# Design review of a nanobody against a DUF167 domain-containing protein

The target was a DUF167 domain-containing protein from a Thermoprotei archaeon.

Target sequence: MRPESEKVLEKSLEETPRGTRVRIVVRCEKPVEKLVVEGGELVYLTPEPAIHGRANAALKKFLLKIGFPEHQVSIVHGTRSRVKVVEIKNAGKEQVLEKLLKSLKEISHNI

Starting nanobody, numbered sequentially along the chain: EVQLVESGGGLVQAGGSLRLSCVASGITISNRPMAWYRQPPGNERDWVATITSSRTYYADSVKGRFTVSRDNAKNTLYLQMNSLEPEDTATYYCWDSPNSIWGQGTLVTVSS

Predicted starting complex, target first:
Amino acid sequence: MRPESEKVLEKSLEETPRGTRVRIVVRCEKPVEKLVVEGGELVYLTPEPAIHGRANAALKKFLLKIGFPEHQVSIVHGTRSRVKVVEIKNAGKEQVLEKLLKSLKEISHNI
Amino acid sequence: EVQLVESGGGLVQAGGSLRLSCVASGITISNRPMAWYRQPPGNERDWVATITSSRTYYADSVKGRFTVSRDNAKNTLYLQMNSLEPEDTATYYCWDSPNSIWGQGTLVTVSS
Repeated sequence: MRPESEKVLEKSLEETPRGTRVRIVVRCEKPVEKLVVEGGELVYLTPEPAIHGRANAALKKFLLKIGFPEHQVSIVHGTRSRVKVVEIKNAGKEQVLEKLLKSLKEISHNI
Repeated sequence: EVQLVESGGGLVQAGGSLRLSCVASGITISNRPMAWYRQPPGNERDWVATITSSRTYYADSVKGRFTVSRDNAKNTLYLQMNSLEPEDTATYYCWDSPNSIWGQGTLVTVSS
């Protein structure tokens, strides 16, 4: 549900002096690329195999598509794990929240 | 330079069958996540089927009628479409997930 989705998203974000960190669970071998809220977590779904280089590349590409410049995005924890922490430099928590919420809505309405 | 070239579309009567092909070059399709989408006239592209390294997936509207598969020796992705309905009329596109690249599309028209 939308209110629960927003709460999970807010919980997944941590503002830092350099930007905002986002905790994301990655699930591979899925039919389409999508951002969802599932089981109380922010989840990125990808058709890519469960190989950390491939899933990482897909995640960074996805974040670029939703408006985060490539040079501002890095995976700072969990490079070899399904649970990842992504840092988005020079972006506040509210700015990041807004873009991620928009992505959650667009995928839900088949856009 | 990755290219995807779809073929096999055409006019078919309701209840009929078609097999679409997508010949890939510049990539090797073995164990590679790829998909079929379709765009009905005047509408957005809709997901149809996905093949991953381990699984296949289908949209509810085509389950039991369509089958996605690949022939690694021919580097070709297939979509077998059975029991076609007029609502299946669309341009069908092959999609290479890792590079986010579309083919040119092949038109399928299902007449009643």

All structures and changes in binding described here came from a computational model that judged predicted interfaces, and none was measured.

1. The first step made the swap Y57W in the binder's CDR2 loop, where the tyrosine hydrogen-bonded to the backbone of target E29 and lay against target E29, K30 and P31. By the model, the variant was less likely to bind, so the starting design remained the parent. No reliable pose emerged. Tryptophan is bulkier than tyrosine and lacks its hydroxyl, and either difference may have hurt in these surroundings.

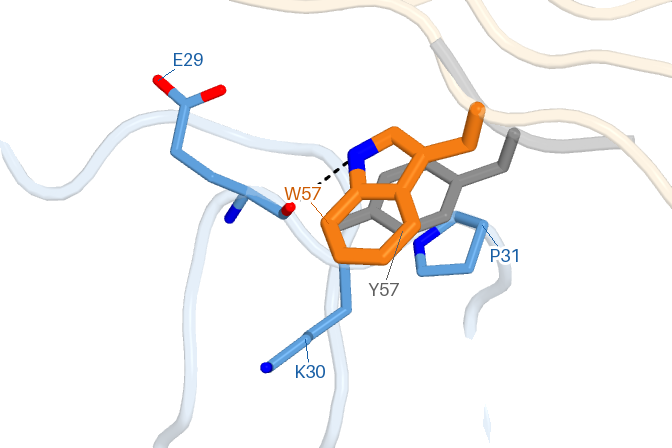
Y57W beside target E29, K30 and P31, with the old side chain in gray, the new one in orange and target residues in blue. Only one of the repeated predictions is pictured each time, with dashes for its possible hydrogen bonds; the description keeps to bonds found in a majority of the models.

2. P98N+S100D changed the binder's CDR3 loop, where the backbone of P98 hydrogen-bonded to target K61 and S100 grazed target K65. The model judged the pair far less likely to bind, and it was dropped. The variant could not be placed with confidence. An aspartate near lysines looks attractive, but removing proline may have loosened the loop, and the effects of the two swaps could not be separated.

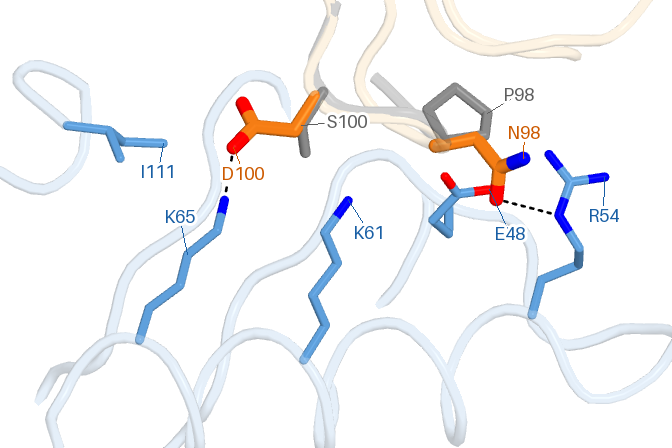
P98N+S100D with target E48, R54, K61, K65 and I111.

3. S53V replaced a CDR2 serine that hydrogen-bonded to target E29. Binding became far more likely in the model, and the variant became the parent. V53 rested against target P49, while the binder gained backbone hydrogen bonds from N31 to target R54 and from S54 to target E29. Valine probably suited the nonpolar proline ring, and its neighbor kept the loop attached to E29.

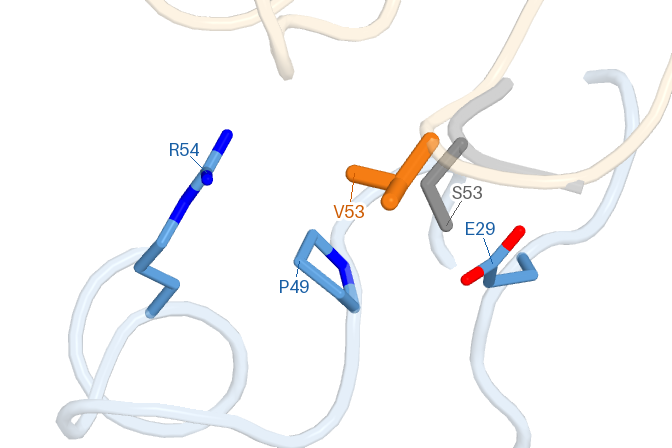
S53V among target E29, P49 and R54.

4. S54R+S97T altered two binder loops at once. S54 had hydrogen-bonded to target E29 through both backbone and side chain, and S97 in CDR3 had only brushed target P47. The modelled likelihood of binding stayed about the same, and neither swap was kept. R54 of the binder retained the backbone bond and leaned on E29, while T97 made fuller contact with P47. No salt bridge appeared between the new arginine and the glutamate, which may be why the added charge brought no evident benefit.

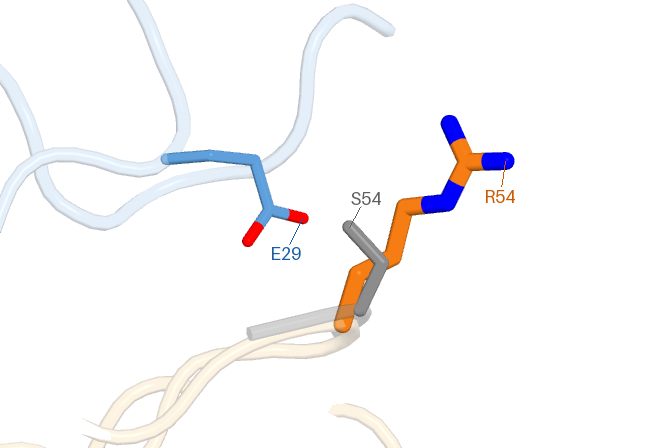
The binder's S54R swap next to target E29.

5. V53I+Y57Q replaced the valine lying on target P49, along with the tyrosine that bonded to the backbone of target E29 and covered K30 and P31. This design was far less likely to bind, by the model, and the parent stood. There was no dependable pose to inspect. Glutamine gave up a broad aromatic face and isoleucine may have crowded its site, but neither could be blamed alone.

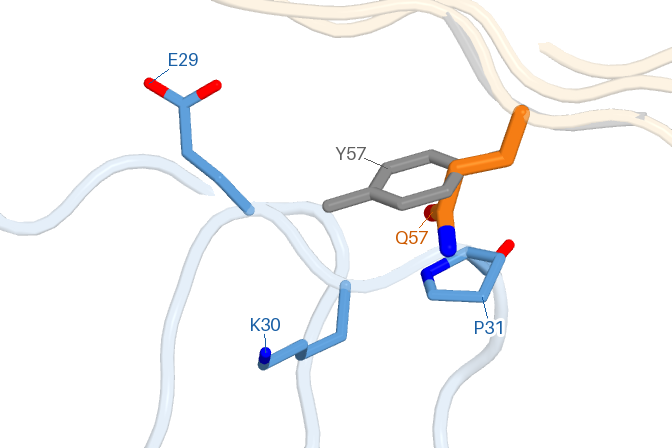
Y57Q laid onto the parent's pose, with target E29, K30 and P31.

6. Y57W was tried on the parent that now carried V53. The tyrosine still bonded to the backbone of target E29 and sat against K30 and P31. The model found the variant much less likely to bind, and it was set aside. Its placement on the target was uncertain. As in step 1, the larger ring may not have fitted among the neighboring side chains well enough to repay the lost hydrogen bond.

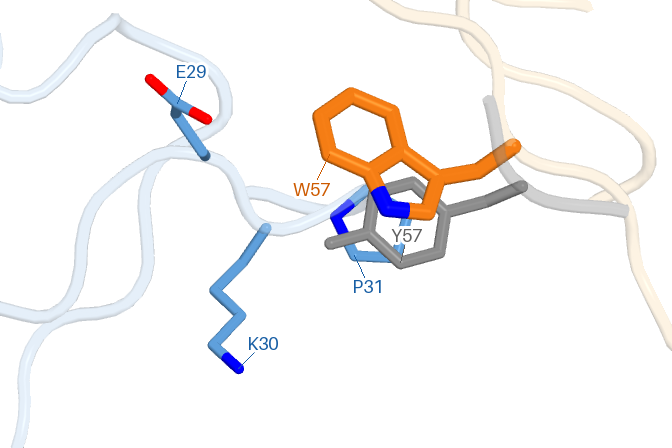
Y57W near target E29, K30 and P31.

7. T52S removed a methyl group from a CDR2 threonine that hydrogen-bonded to target E29 and pressed against E29 and P47. The predicted chance of binding fell sharply, so the parent kept T52. The model settled on no trustworthy pose. Since serine retains the hydroxyl, the missing methyl was the likely cause, perhaps because it left a gap that nothing in this parent filled.

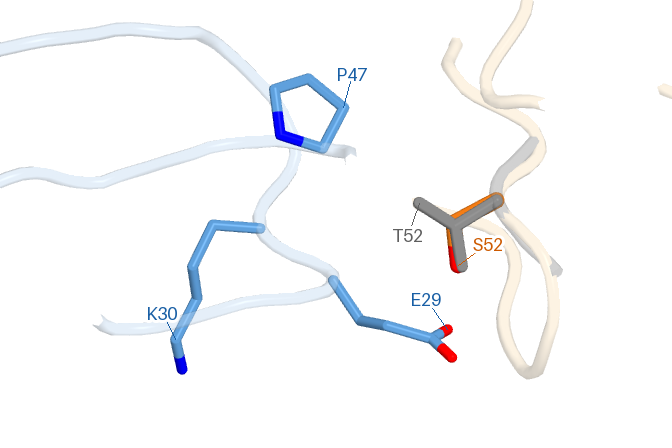
T52S overlaid on the parent's pose, with target E29, K30 and P47.

8. S97T alone added a methyl group to the CDR3 serine that skimmed target P47. By the model, the variant was about as likely to bind as the parent, which stayed in place. T97 sat more fully against P47, as it had in step 4, but that contact apparently added little. The result also suggested that S54R had been roughly neutral in that step.

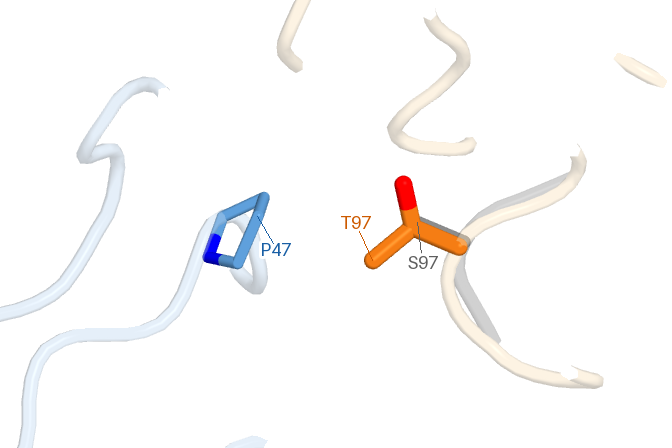
S97T beside target P47.

9. S54G removed the side chain of the CDR2 serine that held target E29 through both its hydroxyl and its backbone. Binding was predicted to be less likely, and the swap was discarded. G54 kept only the backbone bond. Arginine had also lacked the side-chain bond but had still lain against E29, so the cost here probably came from having no side-chain contact at all, or from glycine's flexibility.

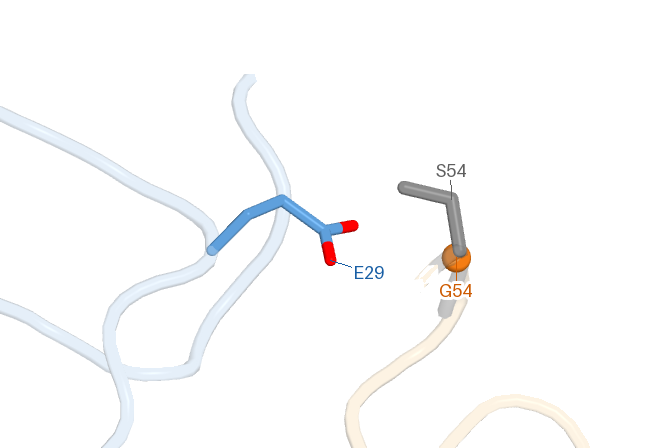
S54G next to target E29.

10. T52S+Y57W combined two CDR2 swaps. T52 had hydrogen-bonded to target E29 and touched E29 and P47, while Y57 had bonded to the E29 backbone and covered target K30 and P31. Together they made binding more likely, by the model, and this design became the parent. W57 spread across E29, K30, P31 and P47, and S52 touched only P47. Binder S54 lost its bonds to E29, but binder R45 reached target I111, V53 met target R54, and the S97 backbone bonded to target K65. Each swap had hurt this same parent when made alone, so the gain belonged to the pair. A plausible reading is that serine made room for tryptophan, which in turn filled the space left by the methyl.

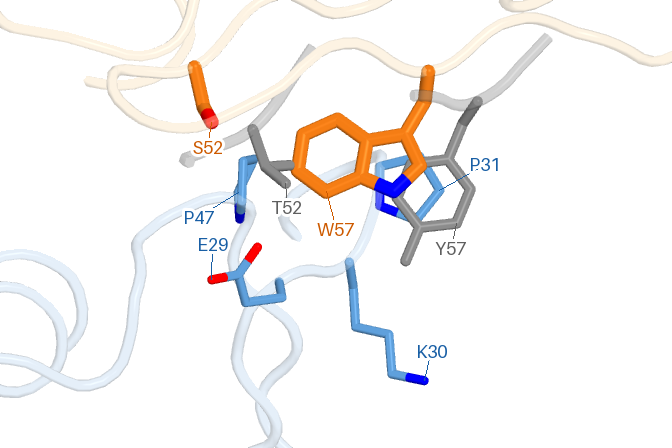
T52S+Y57W with target E29, K30, P31 and P47.

11. S54G+W57Y changed a serine now only in glancing contact with target E29 and P49, and the tryptophan spanning target E29, K30, P31 and P47. The model rated the result far less likely to bind, and the parent was retained. No convincing pose was found. The design recreated the S52 and Y57 pairing of step 7 and may have reopened the same gap, though glycine could also have contributed.

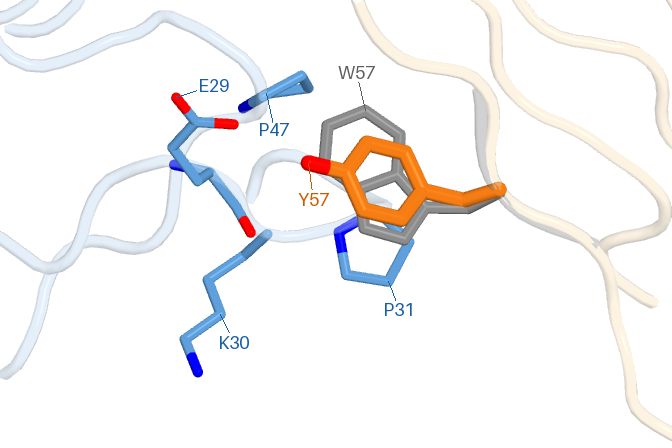
W57Y placed on the parent's pose, with target E29, K30, P31 and P47.

12. S97T was applied to the parent carrying S52 and W57, in which the S97 backbone hydrogen-bonded to target K65. The variant was more likely to bind according to the model, and it took over as parent. T97 preserved that bond and nestled against target E33 and P47, while binder R45 lost contact with target I111. The CDR2 swaps had perhaps shifted the binder enough for threonine to reach both residues, whereas in step 8 it had met only P47.

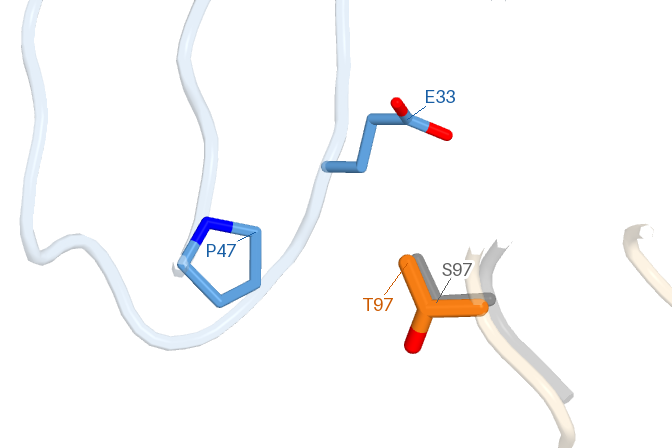
S97T with target E33 and P47.

13. P98W put a large aromatic residue in place of the CDR3 proline, whose backbone now bonded to target K65. This lowered the modelled likelihood of binding and was not carried forward. W98 hydrogen-bonded to target E48 and lay against target K61, but the K65 bond disappeared, as did the bond from binder N99 to K61. The new contacts seemingly did not compensate for disturbing a loop shaped by proline.

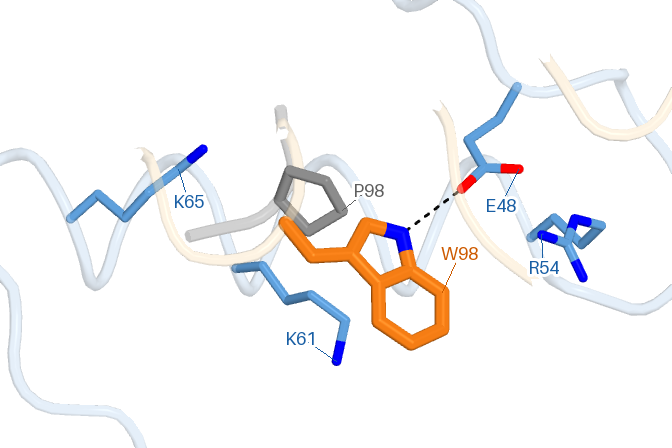
P98W among target E48, R54, K61 and K65.

14. S100T enlarged the CDR3 serine that hydrogen-bonded to target K65. By the model, binding was far less likely, so S100 stayed. T100 still made the hydrogen bond to K65, and the contacts did not explain so large a loss.

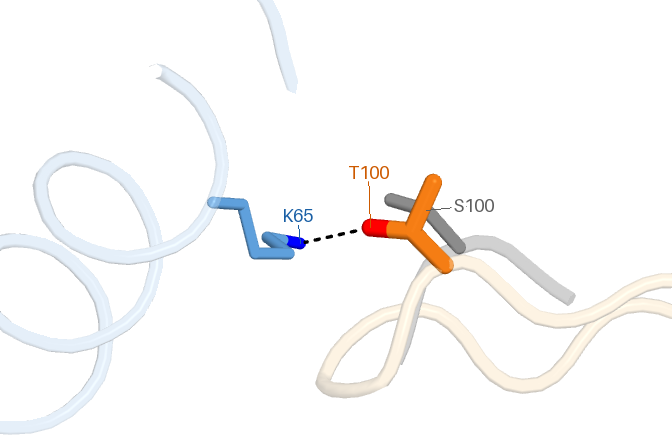
S100T beside target K65.

15. R32N+S100T paired that swap with one in CDR1. Binder R32 had been in marginal contact with target R54, and S100 had bonded to target K65. The pair was less likely to bind in the model, leaving the parent unchanged. N32 had no lasting contact with the target, T100 rested on K65 without the hydrogen bond, and binder S54 gained contact with target P49. The loss was smaller than with S100T alone, so R32N may have softened it, possibly by removing a positive charge near target R54.

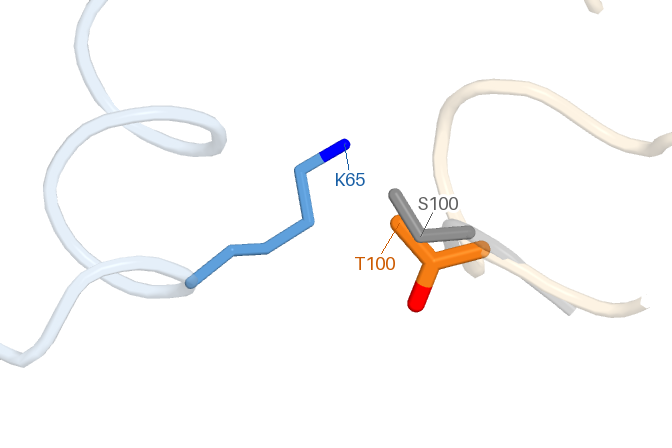
S100T, from the R32N+S100T variant, with target K65.

16. V53T exchanged a methyl for a hydroxyl on the CDR2 valine lying against target P49 and R54. The model put the chance of binding below the parent's, and valine was kept. T53 only grazed those two residues, and binder S52 lost its contact with target P47. Because threonine and valine are so similar in shape, this pointed to a preference for a nonpolar side chain, in line with step 3.

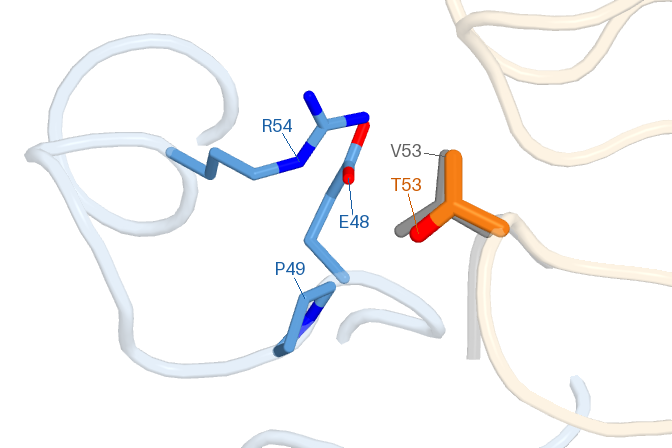
V53T near target E48, P49 and R54.

17. S52G stripped the side chain from the CDR2 serine that touched target P47. The variant came out less likely to bind, by the model, and was not adopted. G52 made no consistent contact, and V53 lost touch with target R54, although binder S100 settled against target K65. Glycine probably left too little to meet P47 and may have made the loop more mobile.

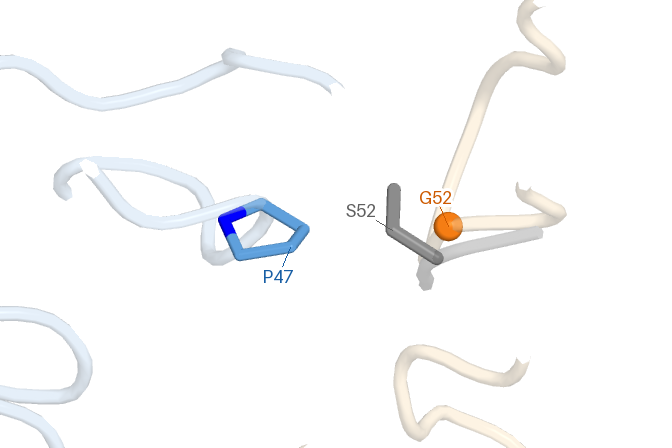
S52G beside target P47.

18. S52W placed the largest side chain at that same position, where serine lay against target P47. Predicted binding became much less likely, and the parent kept its serine. The model gave no credible pose. With binder W57 already reaching P47, there was probably no room for a second tryptophan.

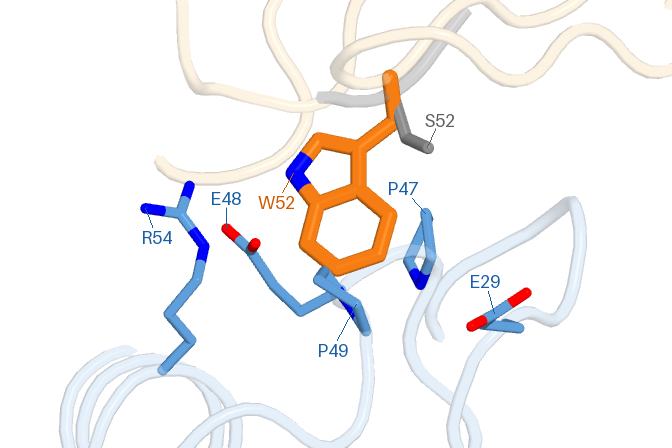
S52W superimposed on the parent's pose, with target E29, P47, E48, P49 and R54.

19. P98I substituted a branched, nonpolar residue for the proline whose backbone bonded to target K65. It left the design far less likely to bind, by the model, and was rejected. I98 kept the backbone bond and touched target K61, but binder N99 lost its hydrogen bond to K61. Tryptophan had cost the same bond, which suggested that proline helped to position N99, or that larger side chains got in its way.

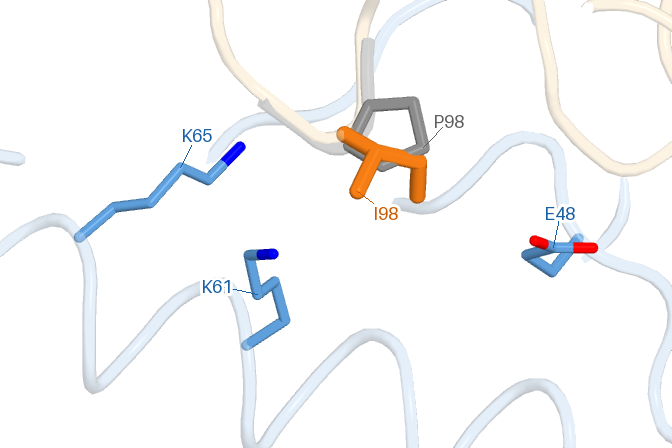
P98I with target E48, K61 and K65.

The best design was the parent established in step 12, which carried T52S+S53V+Y57W+S97T. By the model, it was far more likely to bind than the starting nanobody, and its interface was predicted with confidence.

Final sequence: EVQLVESGGGLVQAGGSLRLSCVASGITISNRPMAWYRQPPGNERDWVATISVSRTWYADSVKGRFTVSRDNAKNTLYLQMNSLEPEDTATYYCWDTPNSIWGQGTLVTVSS

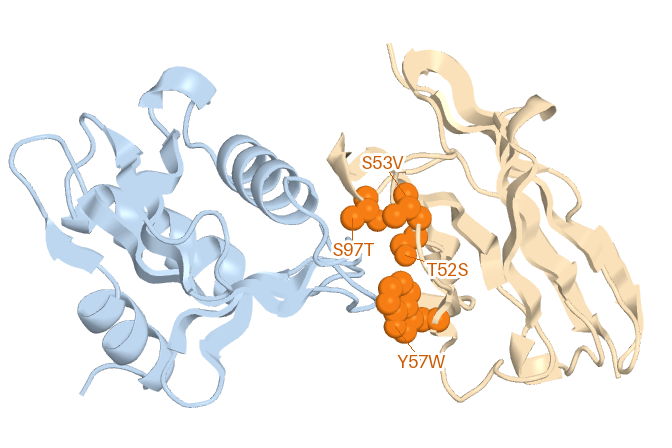
The whole final complex, with the target in pale blue, the binder in pale orange and the side chains that differ from the start as orange spheres.

Against this target, the predictions favored closely fitted, largely nonpolar contact around its prolines P31, P47 and P49. Binder W57 covered target E29 through P31 and reached P47, but it helped only alongside the small serine at 52, so the two are best treated as a unit. Binder position 53 did best with a compact, nonpolar valine against target P49 and R54. Threonine at 97 met target E33 and P47 and was favored once S52 and W57 were present.

The predictions also favored keeping CDR3's hydrogen bonds to the target's helical lysines, from N99 to K61 and from S100 and the backbones of T97 and P98 to K65. Proline at 98 and serine at 100 did better than every alternative tried. Like N99, several other binder residues carried contacts but were never varied: N31 with target R54, P33 with target P47 and E48, framework W47 with target P31 and V32, T50 with target P31, and R55 in a salt bridge with target E29.

The changes to avoid in the binder, by the model, were separating S52 from W57, glycine at 52 or 54, tryptophan at 52, a small polar residue at 53, a bulky replacement for P98, and threonine at 100.